# Tuning a minibinder against phosphoglycerate mutase

The starting design is an 85-residue helical minibinder that sits, mainly through its third helix, against a Vibrionaceae 2,3-diphosphoglycerate-dependent phosphoglycerate mutase. All structures and binding effects here come from computation, not experiment.

Target sequence: MTTTHIELLRHGLPEGEACFRGHTDFLLTAEGLNQMRSAVNGGELPDVVLSSPLLRCRKFALEYSEQSGCPLVMNADFKEIHFGDWDGKPKQEIWDTQQEALTQFWASPWQNTPPNGETVESYDQRIESAWAAMLEEHKGKKILLVTHGGVMKQIIRQVLQLAKNEVYLQRLTIPYAAKIKITVYHDSDGKLWPELHWPT

Starting design: MNLNEEEAVAELRRIGLEAGRILVKVFEEAKQAKTPEEAESYRLKHLAGIGMFNMDDDNDEIKYIPLYYHLLSLMMRRLARQVGM

Predicted starting complex, target first:
């Protein structure tokens, strides 16, 4: 019986104008890096750092691991959703040229997908699998997971068993460099008991 | 929030963020709705405009979310009168 401690950290402010930032590898700004440094300042050192391999996450994760000595593991399954043809494009451009498709995606994201994009179902499933594997491999440890806003929403959905709909995606607001704590108690039968902790 | 339509539109234009410009345009286009189905379409477009910039994006948009929803409320009251509901 043991407890795994996870802190989720959203990357800080990335470069560029308002774009669909999925798999397109936008850089982290100096301001974004400072936001992330401030978010972890004065906190306990983790036993391991996991990170999305995308530059806006990886930049901080590499710096943090080097300075703290914590082991770092890259995990591509914690990348943001792939927005397909919209990926990397300015949001204004998609609004101007594909407004109906964008409206349908926003209103019903589990049923509508950007052209050539990743379905929310597939996205949810890869995160669920990566989360489970992480908990098994790092059982009883303190984990810092550096990832994206969308990924954090999917983790929250799974931990709280929220419905597979648009509501949690629309009503959760996760600012740049936001940090969220989850604990997972592993009982003697191997059952998992997650808790989402309110920030203090 | 006590802003009327003119004041809300003026404030969104003063701020100058992309979401505000989009939402003002949706509001102006909604003036031509003639059926409840069209009114619902504009409600969804307004919500999509808010969500597009609240999703995985710029923190500056977040502090103006109450103003965006205020315009939605004003728009929906107009639409209710306009389509006879």
């Amino acid at each position: 019986m043991t407890t795994t401690h996870i802190e989720l950290l959203r990357h800080g402010l990335p470069e560029g104008e308002a774009c669909f930032r999925g798999h397109t590898d936008f850089l982290l700004t100096a301001e974004g890096l400072n936001q992330m440094r401030s978010a972890v300042n004065g906190g306990e050192l983790p036993d391991v750092v996991l990170s999305s391999p995308l530059l806006r996450c990886r930049k901080f994760a590499l710096e943090y691991s080097e300075q703290s000595g914590c082991p770092l593991v890259m995990n591509a399954d914690f990348k943001e959703i792939h927005f397909g043809d919209w990926d990397g494009k300015p949001k204004q451009e998609i609004w101007d040229t594909q407004q109906e498709a964008l409206t349908q995606f926003w209103a019903s994201p589990w049923q509508n997908t950007p052209p050539n994009g990743e379905t929310v179902e597939s996205y949810d499933q890869r995160i669920e699998s990566a989360w489970a594997a992480m908990l098994e491999e790092h059982k009883g440890k303190k984990i810092l997971l550096v990832t994206h806003g969308g990924v954090m929403k999917q983790i929250i959905r799974q931990v709280l068993q929220l419905a597979k709909n648009e509501v949690y995606l629309q009503r959760l607001t996760i600012p740049y460099a936001a940090k969220i704590k989850i604990t997972v108690y592993h009982d003697s039968d191997g059952k998992l008991w997650p808790e989402l902790h309110w920030p203090t | 929030m006590n802003l009327n339509e003119e004041e809300a539109v003026a404030e969104l234009r003063r701020i100058g963020l992309e979401a505000g410009r989009i939402l003002v345009k949706v509001f102006e286009e909604a003036k031509q709705a003639k059926t409840p189905e069209e009114a619902e379409s504009y409600r969804l477009k307004h919500l999509a405009g808010i969500g597009m910039f609240n999703m995985d994006d710029d923190n500056d948009e977040i502090k103006y979310i109450p103003l965006y929803y205020h315009l939605l409320s004003l728009m929906m009251r107009r639409l209710a009168r306009q389509v006879g509901m």

Binder I22, V26 and M52 gather around target W95, while binder A48 and M55 meet target W106. Binder D56 forms a salt bridge with target R10, as does binder D57 with target R21 and K91. Each variant is built on and compared with the baseline, the best design so far.

## 1. L47V and F53I

Problem: Does binding get better or worse with L47V and F53I?

Solution: Worse, most likely. In helix 3, the L47 backbone hydrogen-bonds to target W106, and F53 rests against target A18 and K91. Both replacements are smaller and β-branched, which may weaken packing or the helix, but the variant has no reliable pose to check.

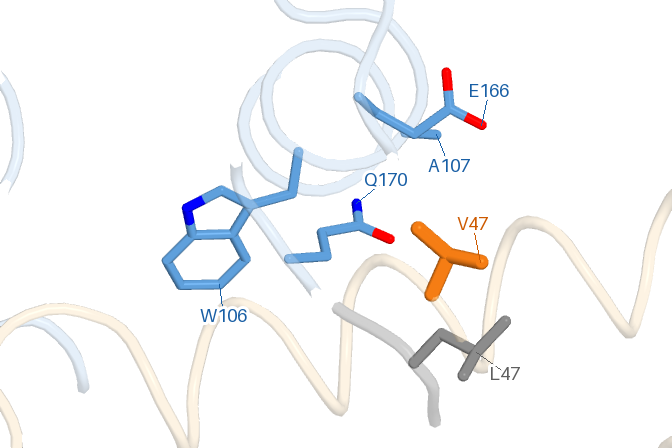
L47V near target W106 and Q170, with the old side chain gray, the new one orange and target residues blue. Throughout, dashed lines are the polar contacts of just the one model drawn; the text goes by what most predictions agree on, which may be fewer bonds.

## 2. K45T and D56K

Problem: How do K45T and D56K affect recognition of the target?

Solution: Recognition is predicted to suffer. In helix 3, K45 hydrogen-bonds to target Q99, and D56 pairs with target R10 despite lying near target E80. Threonine may fall short of Q99, and lysine may repel R10, although the variant's placement is uncertain.

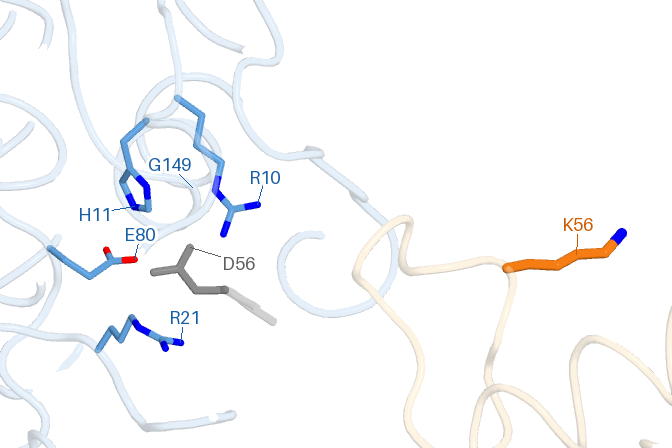
D56K laid onto the baseline pose, near target R10, R21 and E80.

## 3. V26I and L47W

Problem: Does the variant with V26I and L47W outperform the baseline?

Solution: No, it is predicted to underperform. V26 in helix 2 touches target W95, while L47 meets target W106 through its backbone. Extra bulk could crowd either site, but no dependable pose emerges to show this.

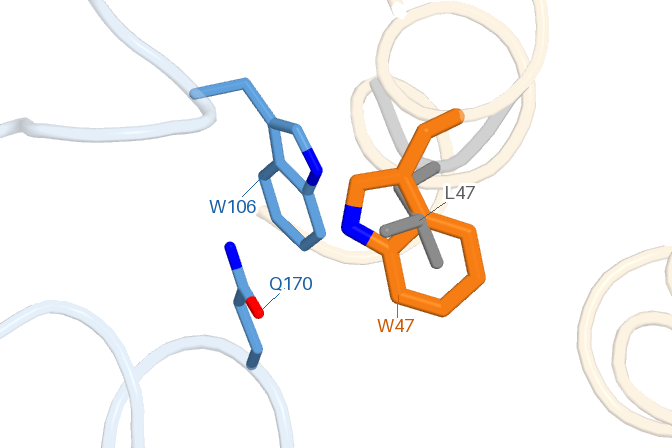
L47W beside target W106 and Q170.

## 4. N54K

Problem: What is the expected effect of N54K?

Solution: It is expected to enhance binding. N54 in helix 3 only grazes target Q170 and T173, whereas lysine hydrogen-bonds to the Q170 backbone, probably thanks to its longer reach. Binder D56 also gains a salt bridge to target K91, while A48 leaves target T103. N54K joins the baseline.

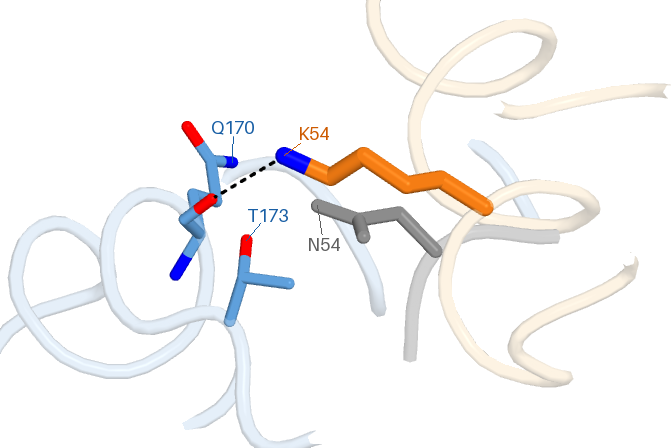
N54K with target Q170 and T173.

## 5. I22N and F53Y

Problem: What binding outcome is expected from I22N and F53Y?

Solution: Probably much improved binding. I22 in helix 2 lies against target Q92 and W95; asparagine keeps the W95 packing and hydrogen-bonds to both. F53 touches target K91, whereas tyrosine meets target A18 and hydrogen-bonds to Q92. Polar partners seem to suit this glutamine, though neither mutation can be credited alone. Both are carried forward.

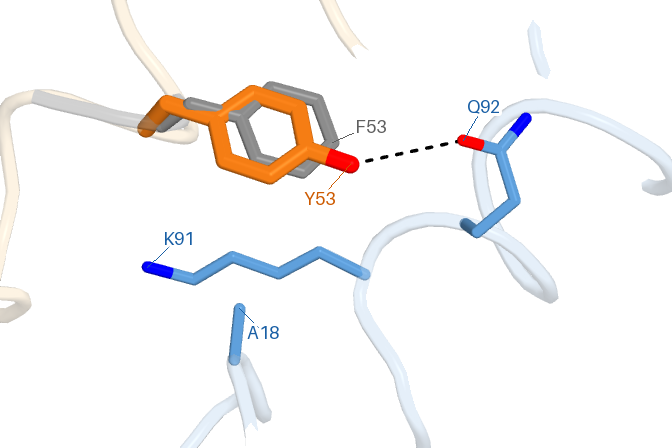
F53Y among target A18, K91 and Q92.

## 6. E18Y

Problem: What does E18Y do to affinity?

Solution: Nothing meaningful; predicted affinity holds steady. Glutamate and tyrosine both lean on target Q92 from helix 2, suggesting that this contact does not depend on charge. The baseline keeps E18.

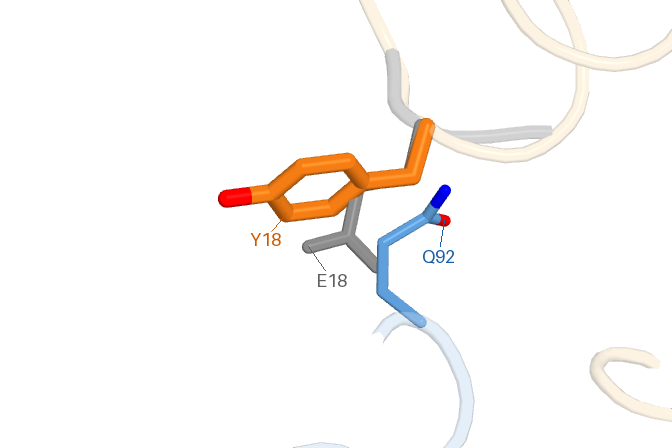
E18Y next to target Q92.

## 7. V26F

Problem: Is binding better or worse with V26F?

Solution: Much worse, most likely. Valine fits against target W95, but phenylalanine merely brushes target Q99. Binder K45 loses its W95 packing and Q99 hydrogen bond, and L44 leaves target A107. The ring may be too large, disturbing neighbouring helix 3.

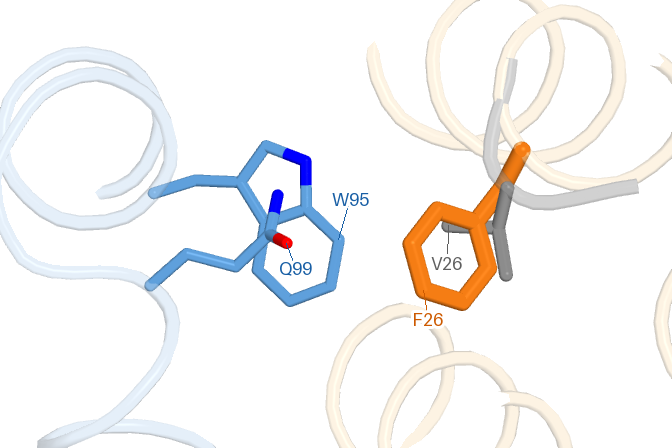
V26F near target W95 and Q99.

## 8. G49V and D57M

Problem: How does recognition respond to G49V and D57M?

Solution: Modelled recognition improves. G49 in helix 3 hardly reaches target W95, whereas valine packs against it, and V26 gives up its own W95 contact. Loop residue 57, by now without its salt bridges, only skims target Y176 before and after. Binder M52 gains target F20, and N59 gains target P175 and Y176. Hydrophobic packing at 49 plausibly helps, but its effect is not isolated. Both mutations enter the baseline.

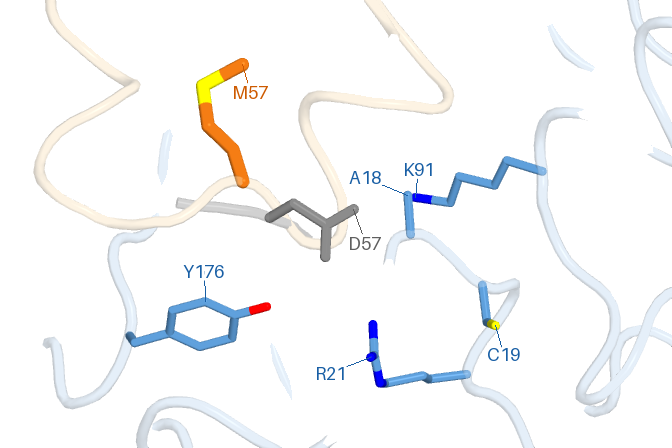
D57M with target R21, K91 and Y176.

## 9. S41E

Problem: Does the S41E variant outperform the baseline?

Solution: No, computed performance is on par. Neither side chain makes lasting target contact from this part of helix 3, so the charge presumably finds no partner there. S41 stays.

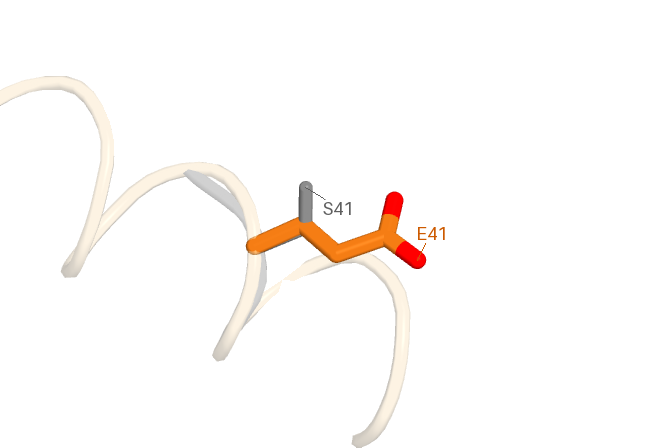
S41E, with no target residue close enough to draw.

## 10. D56W

Problem: What effect should D56W have on binding?

Solution: It is expected to diminish binding sharply. D56 now forms salt bridges with target R21 and K91 and a backbone hydrogen bond to target Y176. Tryptophan instead hydrogen-bonds to target E80 and presses against E80 and F83, while binder M55 loses target R10 and F83. The new contacts apparently cannot replace the charge pairing.

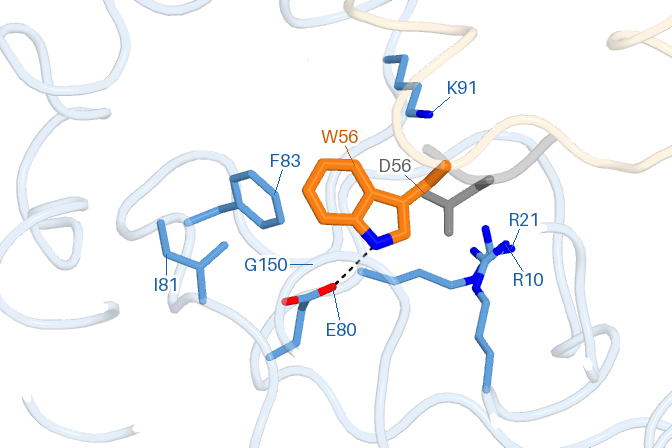
D56W among target R21, E80, F83 and K91.

## 11. R77K

Problem: What is the likely outcome of R77K?

Solution: Probably unchanged binding. This helix 4 mutation preserves the positive charge, and neither residue consistently reaches the target. R77 is retained.

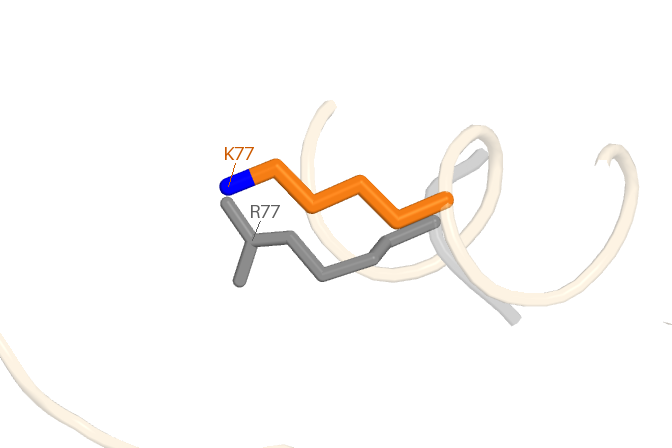
R77K, with no target residue within drawing range.

## 12. A48W and N59I

Problem: What do A48W and N59I do to affinity?

Solution: They greatly lower predicted affinity. A48 in helix 3 nestles against target T103 and W106; tryptophan keeps only T103. N59 in helix 4 touches target P175 and Y176 and hydrogen-bonds to the Y176 backbone; isoleucine just grazes P175. Crowding and the missing hydrogen bond may both contribute.

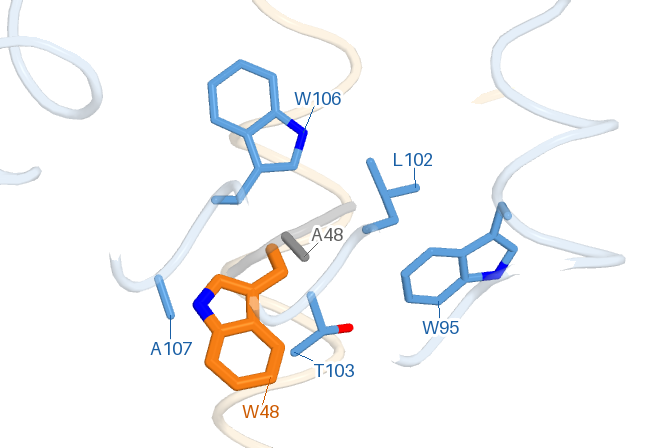
A48W near target W95, T103 and W106.

## 13. L44Q and A48I

Problem: Does binding get better or worse with L44Q and A48I?

Solution: Worse, most likely. L44 in helix 3 rests on target A107, a hydrophobic contact that glutamine loses. I48 keeps alanine's partners and adds target W95 and L102, yet binder N22, K45 and I62 lose packing. Extra bulk may shift the binder, though L44Q could also explain the decline.

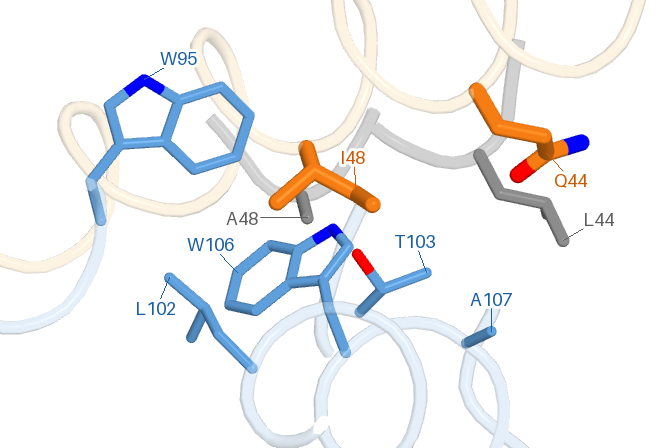
A48I and L44Q with target W95, L102, T103, W106 and A107.

## 14. Y53K

Problem: How does Y53K affect recognition?

Solution: Recognition is predicted to suffer. Y53 now lies against target A18 and K91, whereas lysine finds no stable partner. It lacks the ring's flat surface and may be repelled by K91.

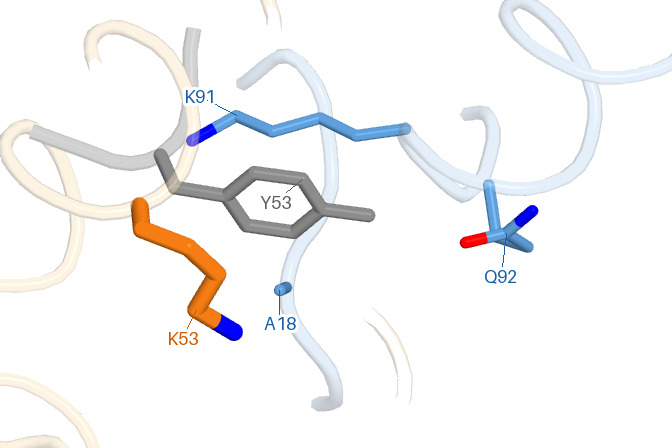
Y53K beside target A18, K91 and Q92.

## 15. V26Y and N59F

Problem: Does the variant with V26Y and N59F outperform the baseline?

Solution: No, it is predicted to fall far behind. V26 now scarcely meets target W95, while tyrosine packs against it and hydrogen-bonds to target W95 and Q99. However, F59 loses asparagine's hold on target P175 and Y176, and binder N22 loses its W95 packing. These losses seem to outweigh the gains, and either mutation could be responsible.

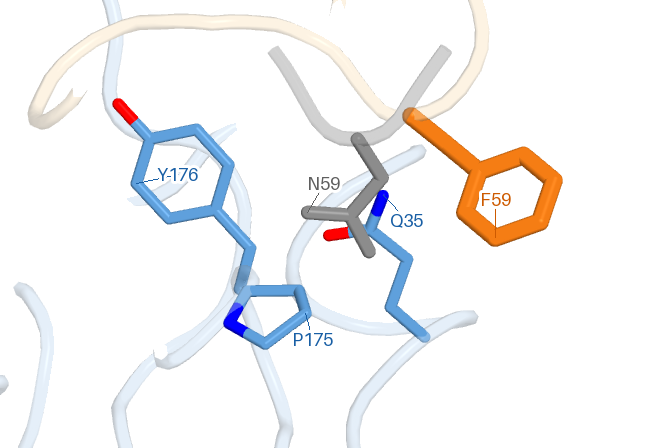
N59F near target Q35, P175 and Y176.

## 16. V49Y and D56V

Problem: What is the expected effect of V49Y and D56V?

Solution: They are expected to diminish binding greatly. Tyrosine may overfill the space where V49 meets target W95, and valine cannot reproduce the D56 salt bridges to target R21 and K91. Without a trustworthy pose, both explanations remain tentative.

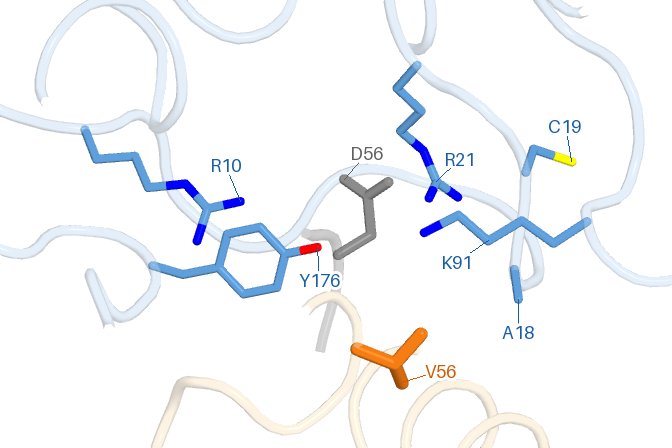
D56V laid onto the baseline pose, near target R21, K91 and Y176.

## What the target wants

The best design is variant 8, carrying I22N, G49V, F53Y, N54K and D57M. It is predicted to bind far better than the start, with a confidently modelled interface.

Final design: MNLNEEEAVAELRRIGLEAGRNLVKVFEEAKQAKTPEEAESYRLKHLAVIGMYKMDMDNDEIKYIPLYYHLLSLMMRRLARQVGM

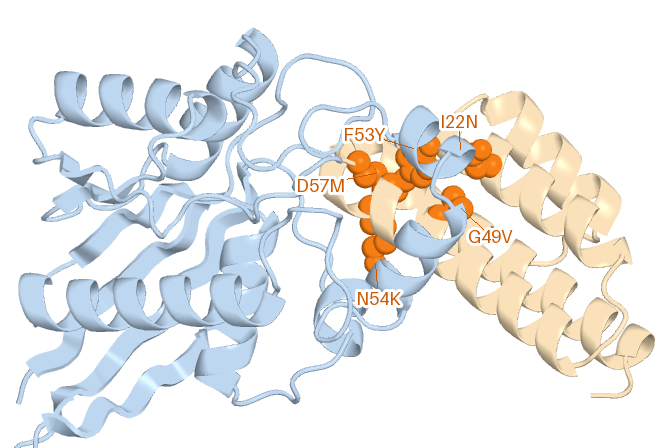
The final complex, with the target pale blue, the binder pale orange and side chains that differ from the start as orange spheres.

Around target W95, L102 and W106, the predictions favor a close hydrophobic fit: compact binder residues at 48 and 49, alongside M52 and M55. They favor an acidic residue at binder position 56, facing target R21 and K91, and an aromatic at 53, against target A18 and K91. Hydrogen bonds complete the interface, linking binder N22 to target Q92, K45 to target Q99, and K54 and N59 to the target backbone at Q170 and Y176, respectively. Single mutations support the choices at 53, 54 and 56; the others rest on paired mutations or contacts alone.

The predictions argue against large rings at binder position 26, lysine at 53 and losing the acid at 56. Less certainly, they disfavor bulk at 48, a ring at 49 and hydrophobic replacements at 59. A larger side chain that adds local contacts tends to fare worse here when established contacts disappear around it.